Engineer: Which surface does this minibinder cover? The target is a Barstar (barnase inhibitor) domain-containing protein from Luteimonas.

Target sequence: MTDIEPGTLLADPARAGICFVDARERDAMAEAALASGLKVVTVDLSSVRDKHTLIDAIAAALEFPPESGHNWDALADSLGDLSWLPAPGYMLLLDHALALREAAPDDFRTLLEILDDATRSHASGGTPLWTMLTGTGQ

Starting binder, 64 residues: MMKFNKVMILLNPKGEWVLPGETDEEEVQLYFKSKKELIDFMRENGVDVEKHMKKIEKLEKQAQ

Folding the sequences together gives this model.
């Protein structure tokens, strides 16, 4: 049984990144992030099969401004910004992410590149952005 | 030799294994370039490999 303690690890921008997390440990990871002061946002990708629906799901979960474009460049800009959701740090839980990888592997790869760039952008400003990829389903 | 009270095992899309851990003295986050290096480290530092092995294999499949 793996315990996750709130502490300085999740709050450290230099350590933030994208990780696969076992479905059984997803809730413990979310609780640790909340205890560390991070804003935790769940993005349910269970019905997501392509670029268009992916961007819609992320935009809805993160409450993107209505003027945001519906394309990869706009997604990258918004994820690197998040100023409308001010927090000392963020954790995105991408549930059912592996279904998207199976259905649209190129879109999944582009998403990971965008998230990695957003992580580095936030880290340069002193803010951690964690992304946890789970295979969570029922 | 580090004495871990708690560890997690994570895998990033670059194929690096990440071990966040807690000892009596500090919190650490260690990175390993391969599954072999992760397992070797766990053995050298008294982390029960058998207890974690199913999770390691599942994460490896998910990352492929």
């Amino acid at each position: 049984m793996t315990d996750i303690e709130p502490g300085t690890l999740l709050a450290d921008p230099a350590r933030a990144g994208i990780c696969f997390v076992d479905a059984r440990e997803r809730d413990a990871m979310a609780e640790a992030a909340l205890a560390s002061g991070l804003k935790v946002v769940t993005v349910d990708l269970s019905s997501v099969r392509d670029k268009h629906t992916l961007i819609d799901a992320i935009a809805a979960a993160l409450e993107f401004p209505p003027e945001s474009g519906h394309n990869w460049d706009a997604l990258a800009d918004s994820l690197g910004d998040l100023s409308w959701l001010p927090a000392p740090g963020y954790m995105l839980l991408l549930d059912h992410a592996l279904a998207l990888r199976e259905a649209a592997p190129d879109d999944f790869r582009t998403l990971l590149e965008i998230l990695d760039d957003a992580t580095r952008s936030h880290a340069s400003g002193g803010t951690p952005l964690w992304t946890m990829l789970t295979g969570t389903g029922q | 030799m580090m004495k871990f009270n708690k560890v997690m095992i994570l895998l990033n899309p670059k194929g690096e294994w990440v071990l966040p851990g807690e000892t009596d003295e500090e919190e650490v986050q260690l990175y390993f370039k391969s599954k072999k290096e992760l397992i070797d480290f766990m053995r050298e530092n008294g982390v029960d490999v058998e207890k974690h092995m199913k999770k390691i294999e599942k994460l490896e499949k998910q990352a492929q």

Analyst: It covers a largely hydrophobic target strand, Ile18 to Val21, and nearby helices carrying Leu9, Glu25, Met29, Leu98 and Arg101. The binder meets this surface with its first and third strands and its second helix. All structures and effects here come from computation, with no experimental measurement behind them. Each mutant is compared with the parent, the best design up to that point.

Engineer: What does K6F+Q29T+Q62R do?

Analyst: It ranks worse. In the parent, binder Lys6 grazes target Asp3, Gln29 rests against target Leu9 and Arg15, and Gln62 meets target Leu98 while its backbone hydrogen-bonds to Arg101. The mutant has no reliable placement on the target, and the three changes cannot be judged separately.

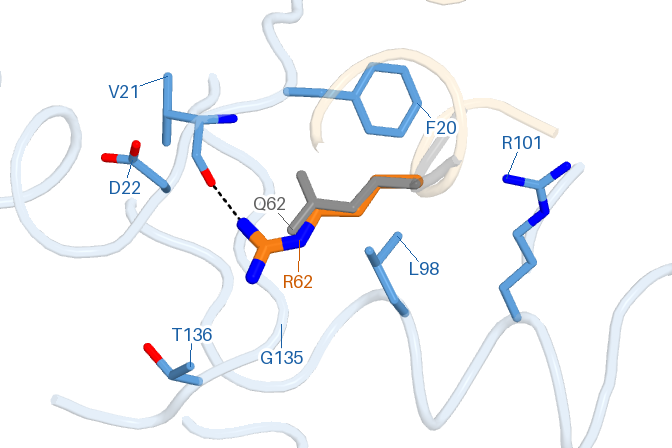
Q62R near target Phe20, Leu98 and Arg101, with the old side chain gray, the new one orange and target residues blue. The close-ups each come from a single predicted structure, whose polar contacts are dashed; the description keeps to bonds found in a majority of the models.

Engineer: And V28W, in the third strand?

Analyst: The predicted effect is negative. Binder Val28 only brushes target Leu9, and with tryptophan the binding arrangement becomes uncertain. The large ring may not fit, or the strand may miss valine, whose branched shape favors an extended backbone.

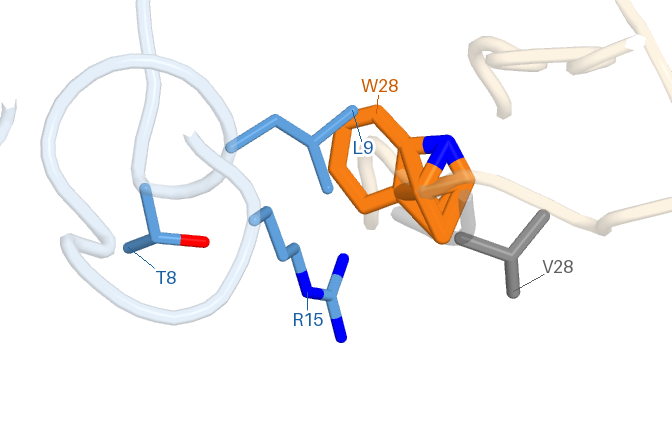
V28W laid onto the parent's pose, beside target Thr8, Leu9 and Arg15.

Engineer: How does L10V fare, in the first strand?

Analyst: It ranks worse than the parent. Binder Leu10 nestles against target Cys19 and Met29, whereas the mutant cannot be placed with confidence. Valine is also hydrophobic but is shorter, so this patch probably needs leucine's reach.

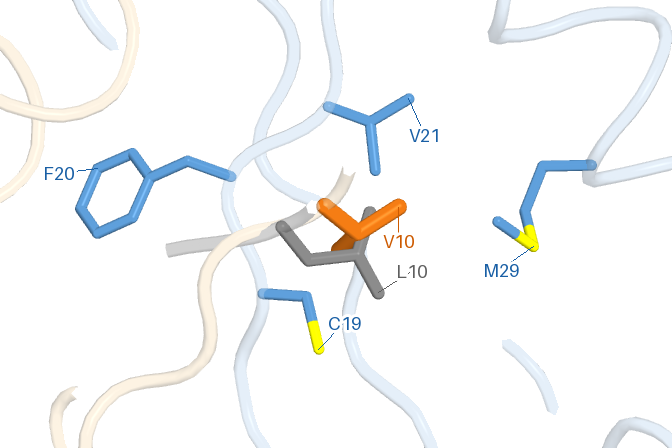
L10V with target Cys19, Phe20, Val21 and Met29.

Engineer: What about G21S, in the second strand?

Analyst: Its predicted effect is negative. Binder Gly21 has no lasting contact with the target, so contacts do not explain why the mutant lacks a dependable pose. Glycine may allow a backbone shape that the binder's own fold needs.

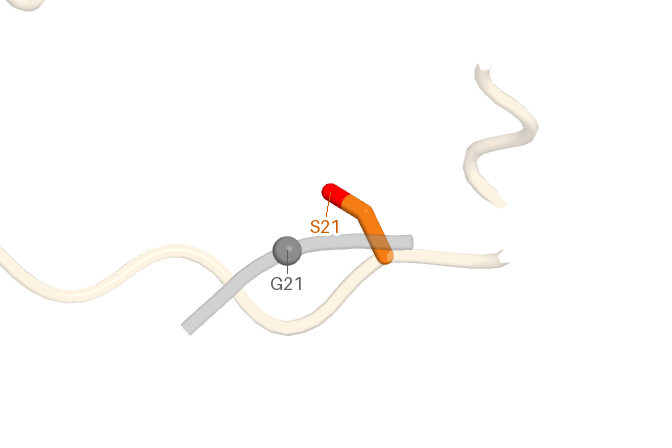
G21S, with no target residue close enough to be drawn.

Engineer: And next door, E22D?

Analyst: The ranking is about the same. Binder Glu22 skims target Glu5, while the shorter aspartate keeps no regular contact and the pose shifts. That touch between two acids seems to contribute little, and the parent stays.

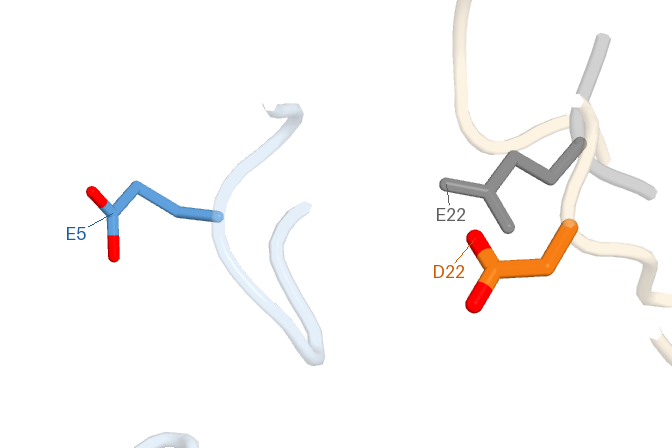
E22D beside target Glu5.

Engineer: What happens with V7K, in the first strand?

Analyst: This mutant ranks worse. Binder Val7 makes no consistent target contact, yet lysine leaves the complex poorly defined. A charge in place of a hydrophobic side chain may disturb the binder's own packing.

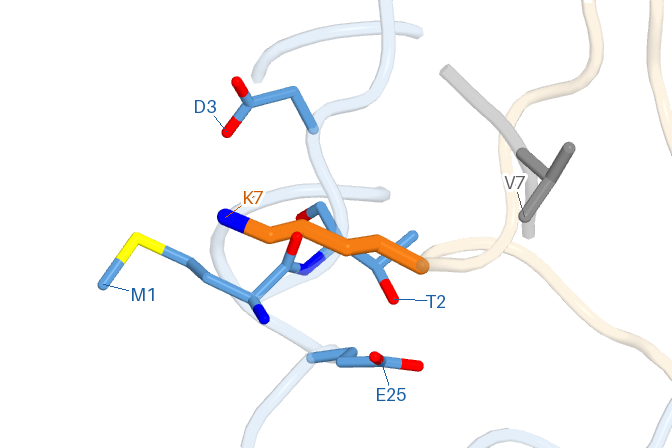
V7K laid onto the parent's pose, near target Met1, Thr2, Asp3 and Glu25.

Engineer: How does N12M+G21W+A63T compare?

Analyst: The predicted effect is negative. In the parent, binder Asn12 lightly touches target Ile18, Cys19 and Phe20, Gly21 has no steady partner, and Ala63 in the second helix lies against target Phe20. No trustworthy pose emerges for the mutant. Losing the glycine may contribute, as G21S suggests.

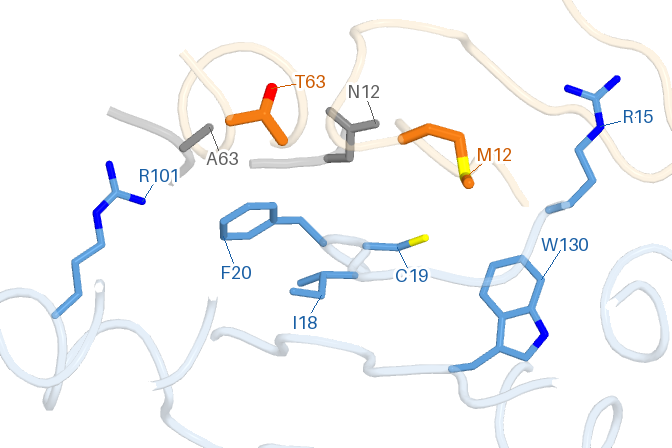
N12M+A63T among target Ile18, Cys19, Phe20 and Arg101.

Engineer: And N12I alone?

Analyst: It also ranks worse. The light contacts of binder Asn12 with the target strand give way to an uncertain placement. Both mutants with a hydrophobic residue here fall behind, so the small polar asparagine may help shape the end of the first strand.

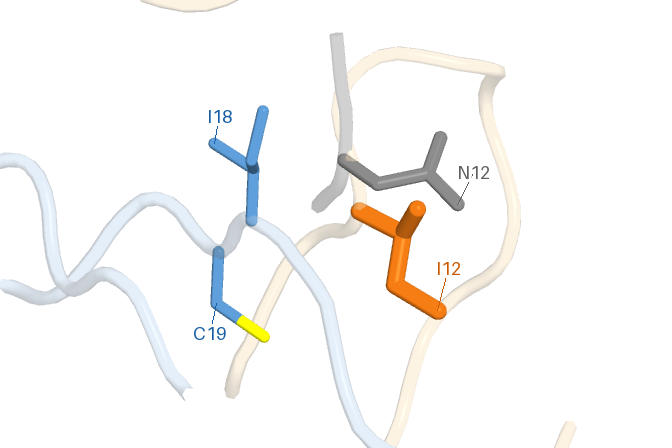
N12I next to target Ile18 and Cys19.

Engineer: What comes of M8Y+H52L+K55H?

Analyst: Together they have a negative predicted effect. Binder Met8 lies across target Glu25 and Met29, while His52 has no persistent target contact. Binder Lys55 leans on target Asp22 and forms a salt bridge with Glu25. The mutant has no convincing pose. Histidine, shorter and mostly neutral, would be a poor replacement in that bridge, though the other changes could also be responsible.

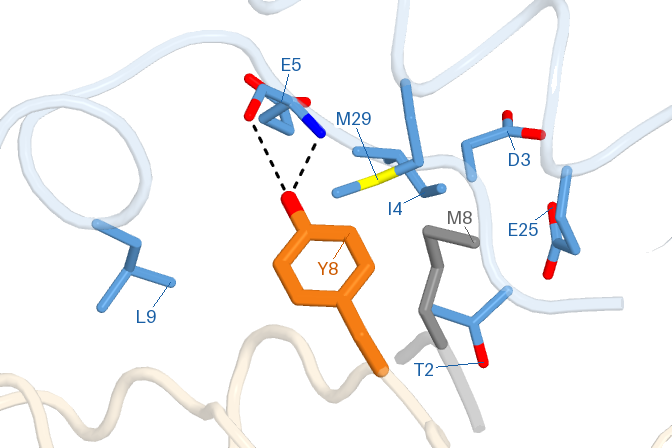
M8Y with target Ile4, Leu9, Glu25 and Met29.

Engineer: Where does L11F+E22H+A63E land?

Analyst: About level with the parent, so it is not carried forward. Binder Phe11 keeps the backbone hydrogen bond that Leu11 makes with target Phe20, a bond that needs no particular side chain. Binder His22 loses the faint contact with target Glu5, and Glu63 only grazes target Phe20 and Arg101, where alanine sits against the ring. These positions look tolerant, although opposing effects could cancel.

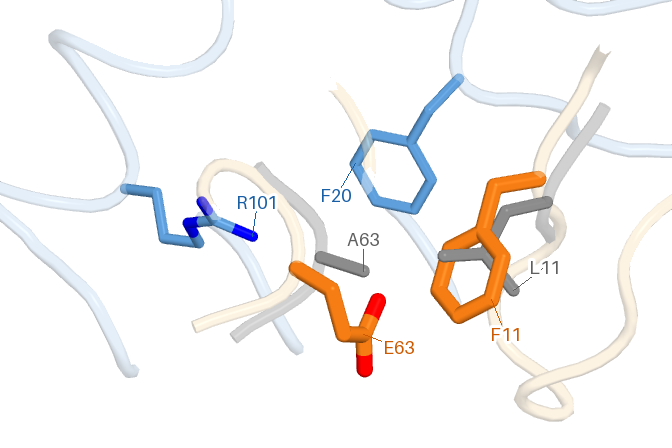
L11F+A63E around target Phe20 and Arg101.

Engineer: What about P13A, in the loop after the first strand?

Analyst: The predicted effect is positive, and this becomes the parent. Binder Pro13 contacts target Ile18, Phe20 and Leu112. Ala13 keeps only Ile18 of these, but adds a hydrogen bond to its backbone, and binder Leu10 now reaches target Met132. Proline has no amide hydrogen to donate, so alanine plausibly lets the pairing with the target strand run further.

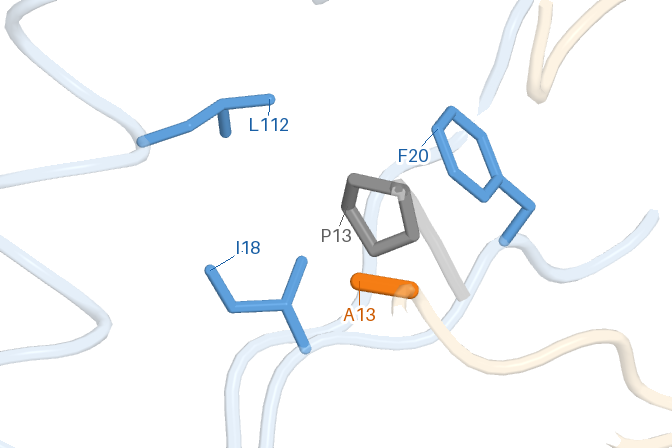
P13A with target Ile18, Phe20 and Leu112.

Engineer: How does Q62W do, in the second helix?

Analyst: It ranks better and is carried forward. Binder Gln62 rests on target Leu98, whereas Trp62 also engages Phe20, Ala97, Leu133, Thr134 and Gly135. The backbone hydrogen bond to target Arg101 remains. The broad indole ring appears to fill a largely hydrophobic hollow between the target's helix and strands.

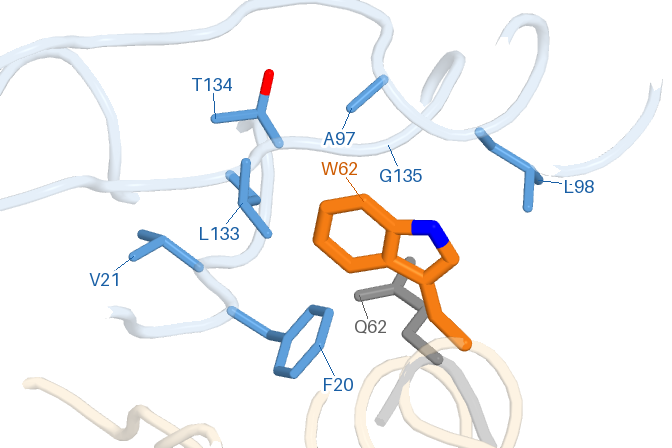
Q62W amid target Phe20, Ala97, Leu98 and Leu133.

Engineer: And L10R+Y31F+W62Q?

Analyst: That ranks far worse. In the parent, binder Leu10 sits among target Cys19, Val21, Met29 and Met132, Tyr31 lies against target Arg15, and Trp62 occupies its hollow. The mutant cannot be positioned reliably. It gives up the tryptophan's advantage and brings a charge to a hydrophobic patch, both likely costs. The effect of removing the tyrosine hydroxyl is unresolved.

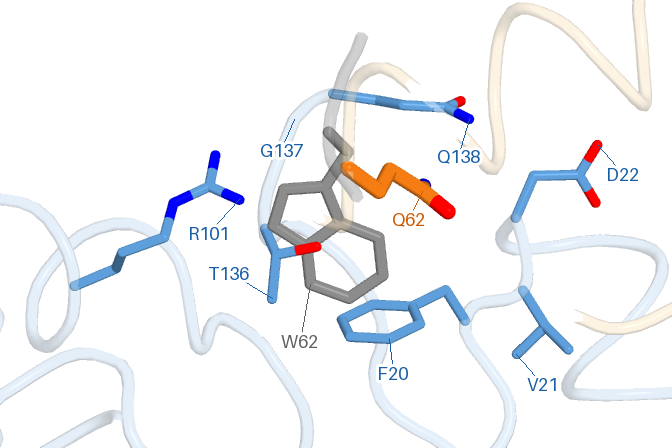
W62Q near target Phe20, Val21 and Arg101.

Engineer: What does A63V do?

Analyst: Its predicted effect is positive, so valine joins the parent. Binder Val63 actually touches target Phe20 more lightly than alanine does. Elsewhere, binder Leu11 settles against Phe20, the Lys61 backbone bonds to target Arg101, and Trp62 reaches target Phe108, while Gln29 loses its packing with target Leu9. The benefit seems indirect, perhaps from a reseating of the helix.

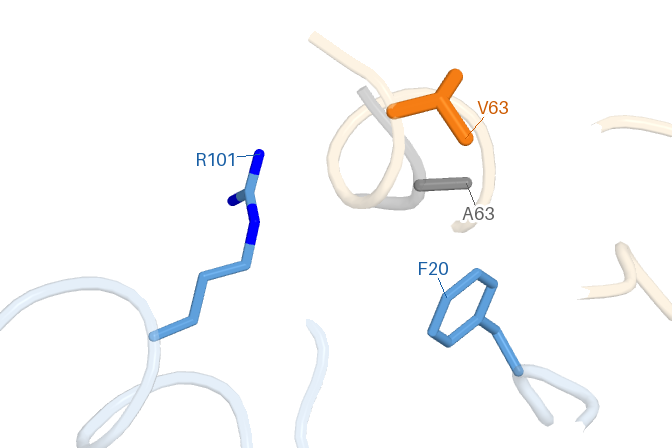
A63V beside target Phe20 and Arg101.

Engineer: How about L10G+K55N+W62M?

Analyst: The predicted effect is strongly negative, and no credible pose remains. Glycine removes the side chain covering target Cys19, Val21 and Met29, asparagine cannot form the salt bridge with target Glu25, and methionine lacks the flat surface that binder Trp62 offers the hollow. Any of these could matter, and their shares are unknown.

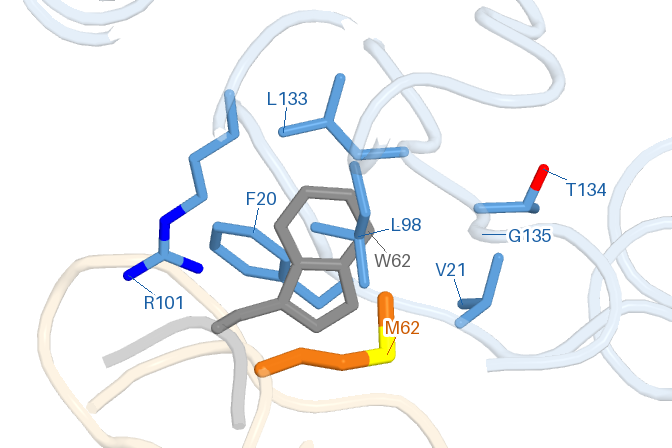
W62M with target Phe20, Leu98, Arg101 and Leu133.

Engineer: And K61R, in the same helix?

Analyst: The predicted effect is roughly neutral, and lysine stays. Either residue hydrogen-bonds through its backbone to target Arg101. Arginine adds a bond to the backbone of target Gln138, but that is the end of the chain, where mobility and water may make such a bond worth little.

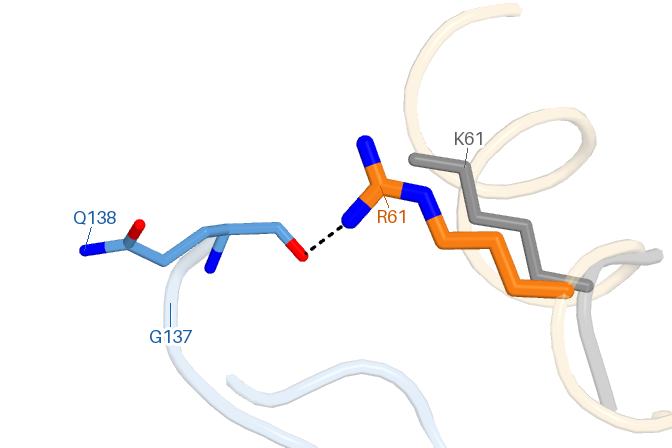
K61R near target Gly137 and Gln138.

Engineer: What is the result of V18I+E27D+Q29T?

Analyst: It ranks better and becomes the parent. Binder Val18, in the second strand, has no stable target contact, while the longer isoleucine reaches target Leu9. In the third strand, binder Glu27 and Gln29 make only glancing contacts around Leu9. Their replacements form backbone-to-backbone hydrogen bonds, Asp27 with target Gly7 and Thr29 with target Glu5, and Thr29 also presses against Leu9. In addition, binder Leu10, Ala13 and Leu30 gain contact with target Met132, Phe20 and Thr2, respectively.

Threonine favors strands and may help this edge pair with the target's N-terminal segment, but no single change can take the credit. Q29T also appears in K6F+Q29T+Q62R, which ranks worse than its own parent.

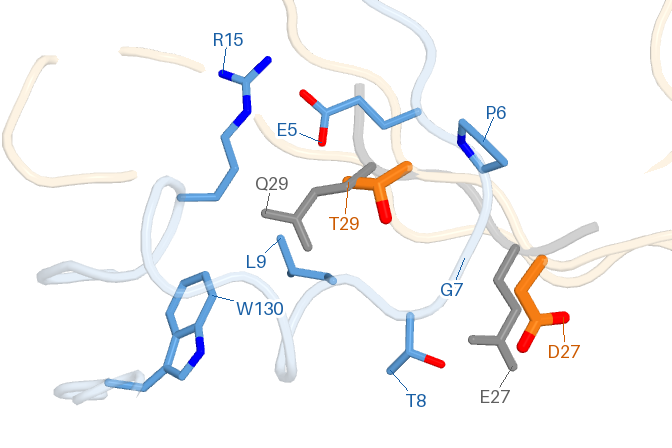
E27D+Q29T along target Glu5, Gly7, Thr8 and Leu9.

Engineer: What does W62L do?

Analyst: It ranks far worse, so tryptophan stays. Binder Leu62 retains target Phe20 and Leu98 and the backbone bond to Arg101, but loses tryptophan's packing with Ala97, Arg101, Phe108, Leu133 and Thr134. Binder Leu11 and Ala13 also stop packing against target Phe20, and binder Lys61 loses its bond to Arg101. Hydrophobic character alone seems insufficient here without the ring's size and shape.

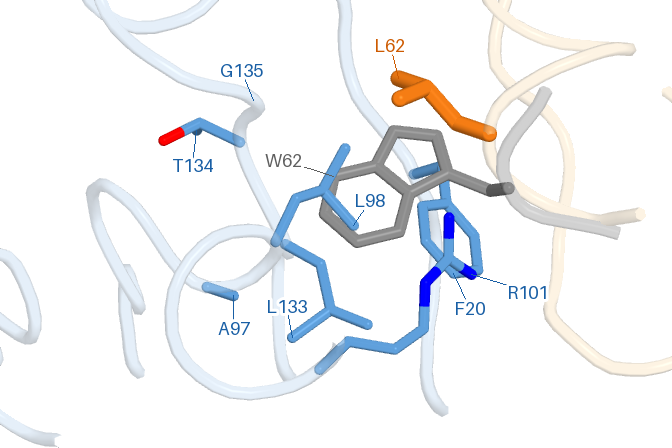
W62L among target Phe20, Ala97, Leu98, Arg101 and Leu133.

Engineer: Which design is best overall?

Analyst: The one carrying P13A+V18I+E27D+Q29T+Q62W+A63V. It ranks far better than the start, and its interface is predicted with confidence.

Its sequence: MMKFNKVMILLNAKGEWILPGETDEEDVTLYFKSKKELIDFMRENGVDVEKHMKKIEKLEKWVQ

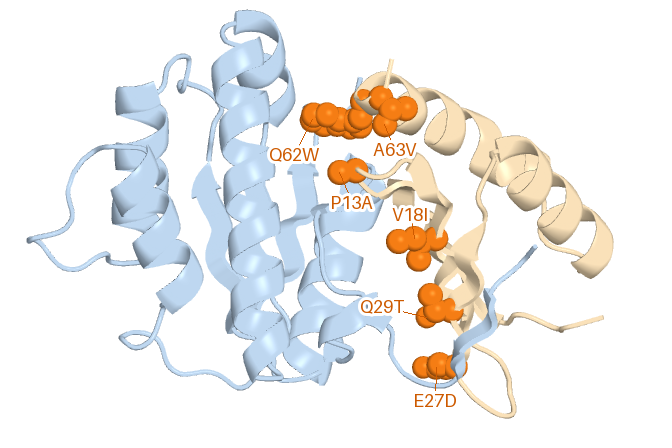
The whole final complex, with the target pale blue, the binder pale orange and side chains that differ from the start as orange spheres.

Engineer: So what does this target want from a binder?

Analyst: The predictions favor backbone pairing along two target segments. Binder positions 11 and 13 bond to target Phe20 and Ile18, with alanine preferred over proline at 13. Binder Asp27, Thr29 and Tyr31 bond to target Gly7, Glu5 and Asp3, while the binder's Ile18 helps cover target Leu9.

Among binder side chains, they favor tryptophan at 62 for the hollow by target Phe20 and Leu98, valine beside it at 63, and a hydrophobic residue with leucine's reach at 10. Binder Met8 against target Met29 and Lys55 opposite target Glu25 look worth keeping, though that evidence comes from combined changes.

They disfavor smaller side chains at binder positions 10 and 62, and probably a charge at 10. They also weigh against lysine at 7, isoleucine at 12, tryptophan at 28 and replacing Gly21, all binder positions with little or no target contact that may still shape the surface it presents.